Mutating a minibinder against a bacterial DUF3303 domain-containing protein

Target sequence: MTMRYMVIEKFKNGAGPVYERFNTHGRMMPLGLEYIDSWLTEDKTVCYQLMEAKDPDLFKAWTDKWADLVDFEIIPLATERKP

Starting binder sequence: SKKNFSREELEKIAERIIGLIERLIKKAKPEAAENLREILAEFRKAVKEDPDLREVLRYAAKQLKQYAEVFGAKEEPELREIYERLERILEELN

Co-folded model of the target and the binder:
Amino acid sequence: MTMRYMVIEKFKNGAGPVYERFNTHGRMMPLGLEYIDSWLTEDKTVCYQLMEAKDPDLFKAWTDKWADLVDFEIIPLATERKP
Amino acid sequence: SKKNFSREELEKIAERIIGLIERLIKKAKPEAAENLREILAEFRKAVKEDPDLREVLRYAAKQLKQYAEVFGAKEEPELREIYERLERILEELN
């Protein structure tokens, strides 16, 4: 069963180094981890990223490739809104 | 969703995806080519071992579309063709 996550990406050295690696390497996600959409804060220091994962254990393989540039917080999302 | 696929039909789609990965590797900078070769190895293993082959194909096609876009599909005709072929694969799997 796939689940959705909000991933908070805090850029350690601003957005520039992140975009440089992204433009060269792509996102480098393992199969089963899917980017859906993202929103960058106006000051470009934080990205809120909606993702879907077949298995939450997949996140580590991805985040390890970015840990020098990004601090991650991975928040599972509810399947339905609270009334 | 609307079409039932045999294992054989899904494996034919997998071979189309493999060909597209190999084309992306040829267009990629050395660092990205290394990442794509890892994806290719991961994909080949998943095709052999994962009982949900249809979903493996969907995840791979979606991921490879993003690589084609990042590498310049808007400006490069060969990358645009790869992107469009991956979109057609996703439509077939839907």

All structures and all shifts in binding described here are computed, and none has been checked by experiment.

1. What do Tyr59→Leu and Gln66→Asp, both in the binder's helix 3, do together? Predicted binding is stronger, and this design becomes the incumbent, the one that further mutations build on. Tyr59 lay against target Gly32 and Glu34, whereas Leu59 meets target Lys54. Position 66 trades contact with target Tyr35 for a salt bridge to target Arg27. The charge pair plausibly helps, but neither mutation is tested alone.

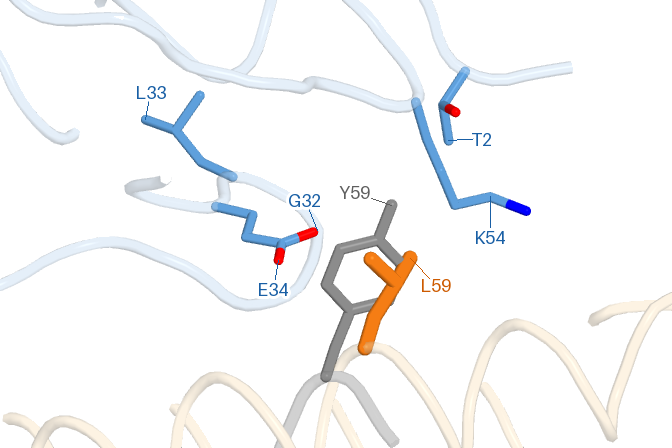
Tyr59→Leu near target Gly32, Glu34 and Lys54, with the old side chain gray, the new one orange and target residues blue. Dashes in these pictures mark polar contacts in a single prediction; the text goes by what most predictions agree on, which may be fewer bonds.

2. How do Glu31→Ser and Phe43→Asp in helix 2 fare? The pair is computed to be highly unfavorable and is dropped. Glu31 rested against target Thr24 and His25, and Phe43 against target Leu31, while the variant cannot be placed reliably. A carboxylate is a poor partner for leucine, though the shorter serine may also be responsible.

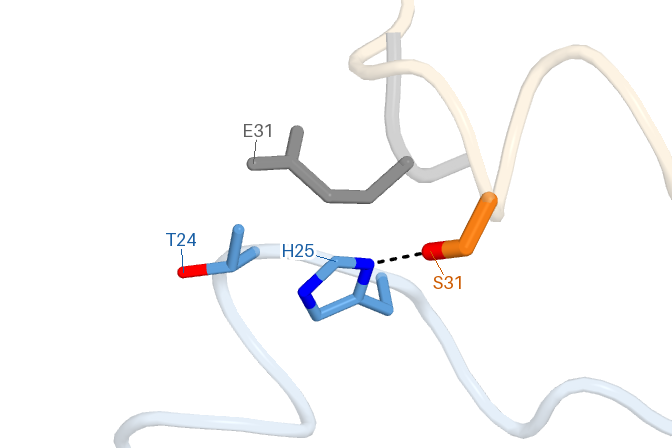
Glu31→Ser beside target Thr24 and His25.

3. What about Glu31→Gln alone? It is predicted to be neutral, so Glu31 stays. Glutamine has much the same shape and keeps the contact with target His25, though not with Thr24. The negative charge therefore seems dispensable.

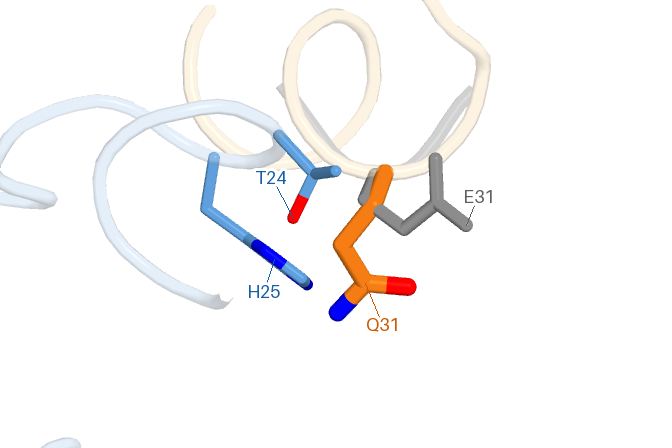
Glu31→Gln with target Thr24 and His25.

4. And Glu31→Phe? The modelled interaction gets much weaker, and the incumbent stands. No dependable binding arrangement emerges, which suggests that the space by target Thr24 and His25 suits a flexible polar side chain better than a bulky ring.

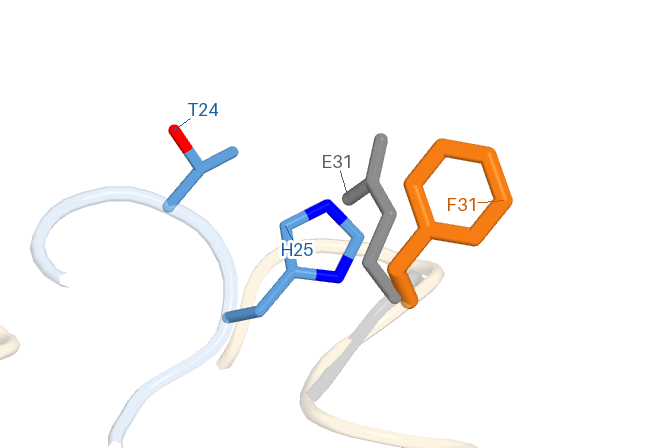
Glu31→Phe next to target Thr24 and His25.

5. What follows from Ala32→Ile, one step along helix 2? Predicted binding is weaker, and the mutation is discarded. Alanine touched target His25, and isoleucine reaches Thr24 as well. Despite the added contact, a branched side chain may crowd a spot where the chains come close.

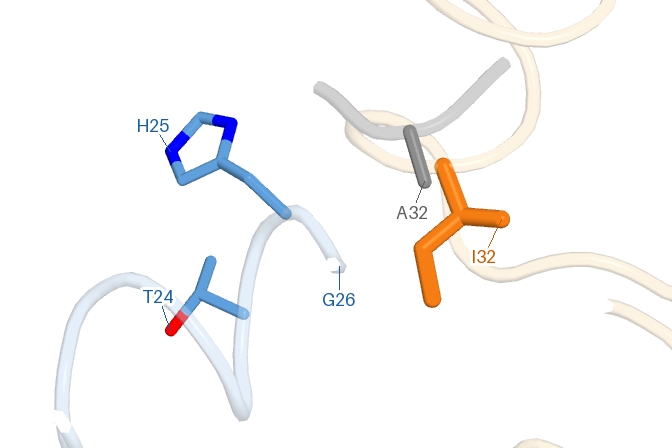
Ala32→Ile near target Thr24, His25 and Gly26.

6. How does Lys2→Arg in a loop combine with Ala32→Gly and Glu42→Gln in helix 2? The set is predicted to be beneficial and is carried forward. Position 2 has no lasting target contact in either form. Binder Gly32 only grazes target Thr24 and His25, while Gln42 keeps the hydrogen bond to the backbone of target Leu31 and adds contact with Pro30. Elsewhere, binder Arg58 gains a salt bridge to target Glu34. The credit cannot be divided among the three.

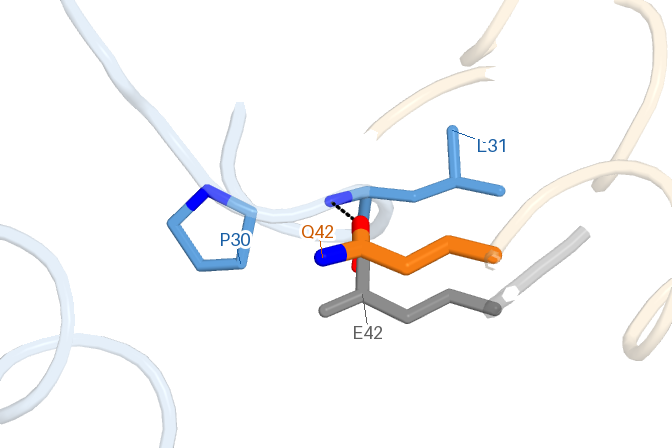
Glu42→Gln beside target Pro30 and Leu31.

7. What does Ile39→Leu in helix 2 do? The modelled interaction gets much stronger, giving a new incumbent. The side chain shifts from target Pro30 to Leu31. Binder Gln63 moves a hydrogen bond from the backbone of target Met29 to that of Pro30, and binder Leu59 gains contact with target Gly32, although binder Asp50 loses its salt bridge to target Lys54. Moving the branch point outward probably lets this hydrophobic target loop sit more snugly.

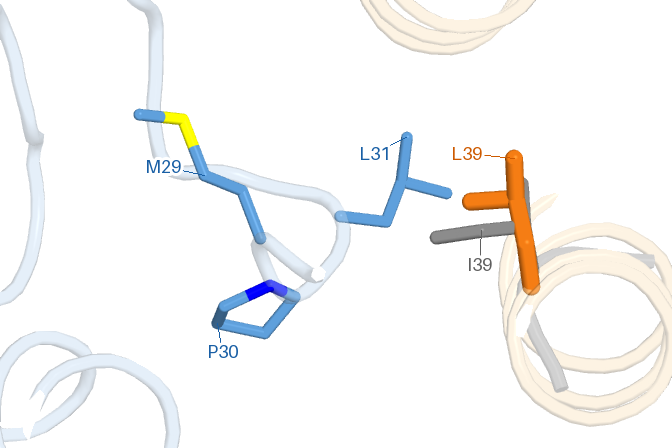
Ile39→Leu with target Met29, Pro30 and Leu31.

8. How does the binder respond to Glu31→Lys? The mutation is predicted to be strongly deleterious and is rejected. Glu31 lay against target His25, but with lysine the complex is uncertain. Since glutamine was tolerated, the likely trouble is the added positive charge or length.

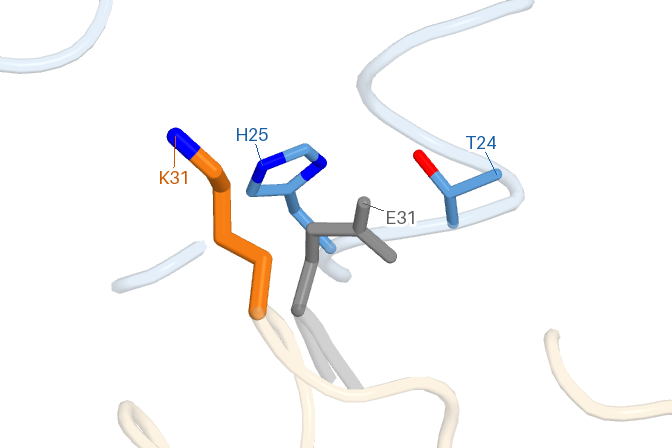
Glu31→Lys overlaid on the incumbent's pose, near target Thr24 and His25.

9. What is the effect of Lys29→Asn, in the loop before helix 2? It is computed to be unfavorable, so Lys29 remains. Lysine only brushed target Thr24, whereas asparagine hydrogen-bonds to its backbone. However, the backbone bond between binder Gly32 and target Thr24 disappears, as does the bond from binder Tyr67 to the backbone of target Met28. The new bond apparently costs more than it supplies.

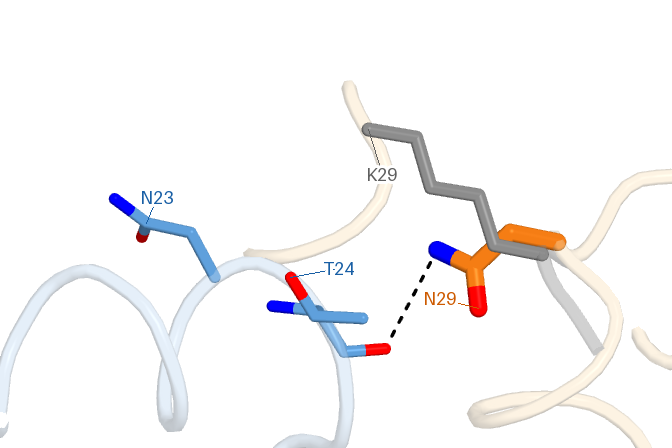
Lys29→Asn near target Asn23 and Thr24.

10. What comes of Asn35→Thr in helix 2 with Asp66→Asn in helix 3? Predicted binding is weaker, and neither is kept. Thr35, like asparagine, bonds to the backbone of target His25 and touches Met28. Position 66 only skims target Arg27 before and after. These contacts do not explain the loss.

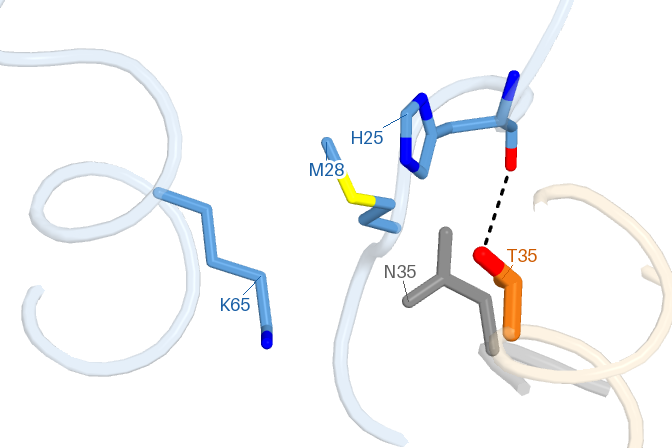
Asn35→Thr with target His25, Met28 and Lys65.

11. Do Leu57→Ala and Leu64→Ala in helix 3 change anything? Together they are computed to be favorable, and both join the incumbent. Neither position holds a contact with the target, before or after. Yet binder Gln42 and Val56 now meet target Leu31, and binder Gln63 meets target Met29. The effect looks indirect, perhaps because smaller side chains let the helices settle differently.

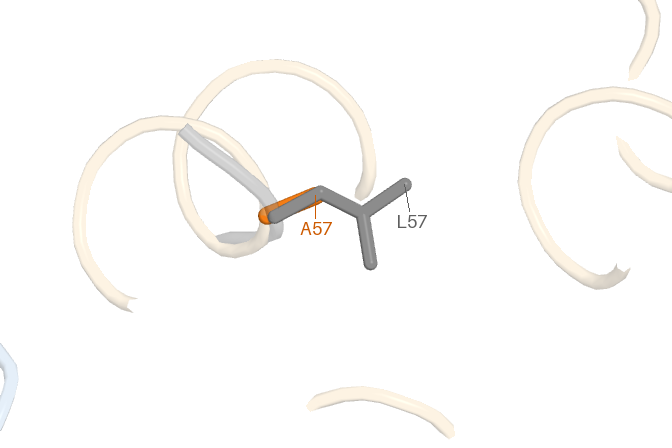
Leu57→Ala, with no target residue near enough to draw.

12. What happens with Gly32→Lys and Asn35→Ile in helix 2, plus Gln63→Phe in helix 3? Predicted binding is far weaker, and all three are dropped. In the incumbent, all three positions hydrogen-bond to target backbone: Gly32 at Thr24, Asn35 at His25, and Gln63 at Pro30 and Leu33. The variant has no trustworthy placement. Isoleucine and phenylalanine cannot make side-chain hydrogen bonds, and lysine may crowd position 32, so any could contribute.

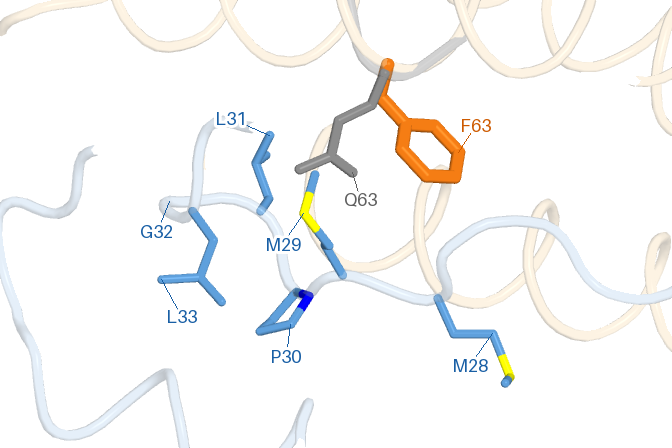
Gln63→Phe overlaid on the incumbent's pose, beside target Met28 through Leu33.

13. How about Asn35→Tyr with Leu59→Ile? This round is computed to be very unfavorable, leaving the incumbent in place, and the variant's position on the target is unresolved. Tyrosine may be too large to reproduce the bond to target His25, or isoleucine may fit poorly against target Gly32 and Glu34, where leucine lay.

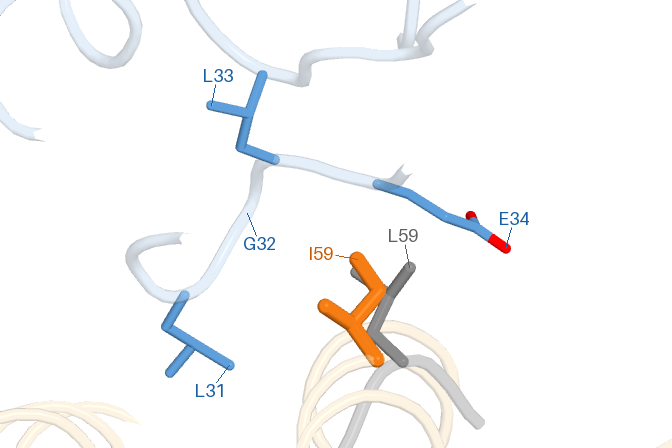
Leu59→Ile near target Leu31 through Glu34.

14. Where do Tyr67→Ser, Val70→Leu and Phe71→His in helix 3 lead? The modelled interaction gets far weaker, and the set is discarded. Tyr67 touched target Gly26 and bonded to the Met28 backbone, while Phe71 leaned on target His25. Neither replacement holds a contact. Leu70 keeps target Asn23 but loses Phe22. Losing the reach of the large aromatic rings is a likely cause, though it is not isolated.

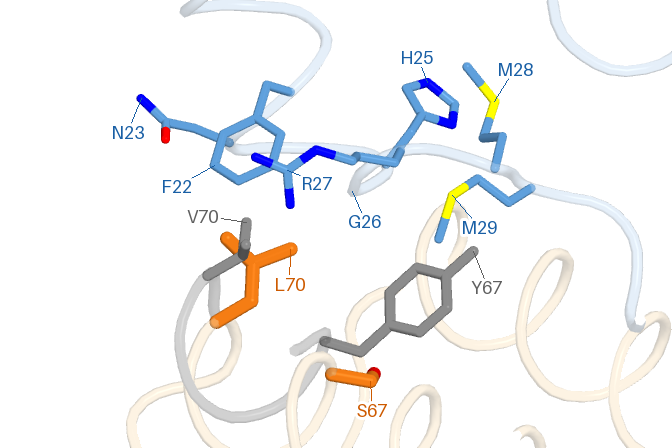
Val70→Leu and Tyr67→Ser near target Phe22, Asn23, Gly26 and Met28.

15. What results from Ala46→Glu in helix 2 and Leu59→Pro in helix 3? They are predicted to be deleterious and are not retained. Glu46 meets target Leu31 more fully than alanine did, putting charge by a nonpolar group. Pro59 keeps target Glu34 but loses target Gly32, and binder Arg58 loses its salt bridge to Glu34. Proline may also distort the helix.

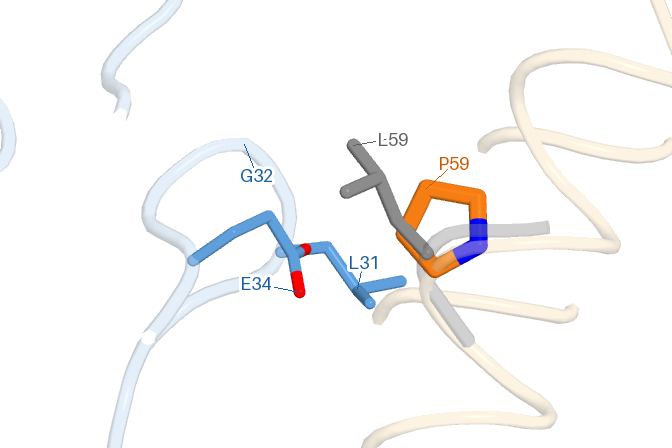
Leu59→Pro with target Leu31, Gly32 and Glu34.

16. How do Gly32→Asn and Asn35→Gln in helix 2 compare with the incumbent? Predicted binding is weaker, so both are set aside. Asn32 still bonds to the backbone of target Thr24. Gln35 keeps contact with target Met28 but loses the bond to His25, and binder Asp66 loses its salt bridge to target Arg27. The larger side chains may nudge the helix out of position.

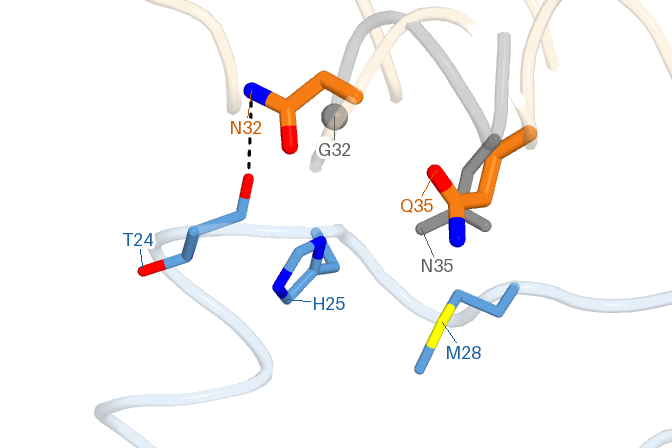
Asn35→Gln and Gly32→Asn beside target Thr24, His25 and Met28.

The best design is that of round 11, with predicted binding far stronger than at the start. It carries Lys2→Arg, Ala32→Gly, Ile39→Leu, Glu42→Gln, Leu57→Ala, Tyr59→Leu, Leu64→Ala and Gln66→Asp.

Final binder sequence: SRKNFSREELEKIAERIIGLIERLIKKAKPEGAENLRELLAQFRKAVKEDPDLREVARLAAKQAKDYAEVFGAKEEPELREIYERLERILEELN

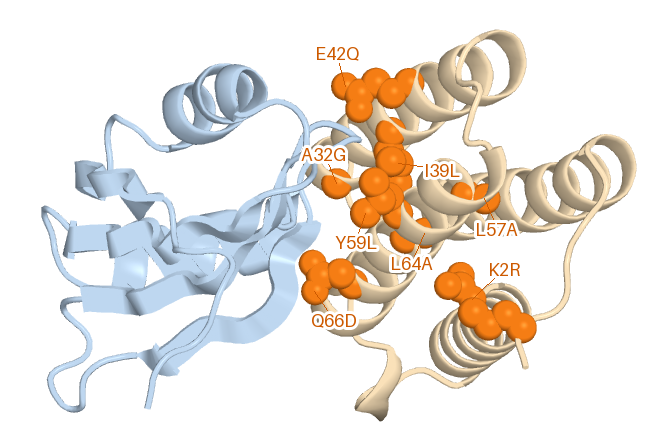
The whole final complex, with the target pale blue, the binder pale orange and side chains that differ from the start as orange spheres.

The predictions favor a binder whose helices 2 and 3 cover the target from Phe22 to Tyr35. Target Leu31 takes nonpolar partners at binder positions 39, 43 and 56, and leucine at 39 is the clearest single gain. The target's backbone takes hydrogen bonds from binder Gly32, Asn35, Gln42, Gln63 and Tyr67. Binder Leu59, Val70 and Phe71 add nonpolar contact. Charges pair up too: binder Arg58 and Lys62 with target Glu34, and binder Asp66 with target Arg27.

At binder position 31, the predictions favor glutamate or glutamine over phenylalanine or lysine. They also disfavor bulk at 32 and asparagine at 29. With less certainty, because these mutations came in combinations, they argue against replacing Asn35 or Gln63, shrinking the aromatics at 67 and 71, placing acids beside target Leu31, or putting proline at 59.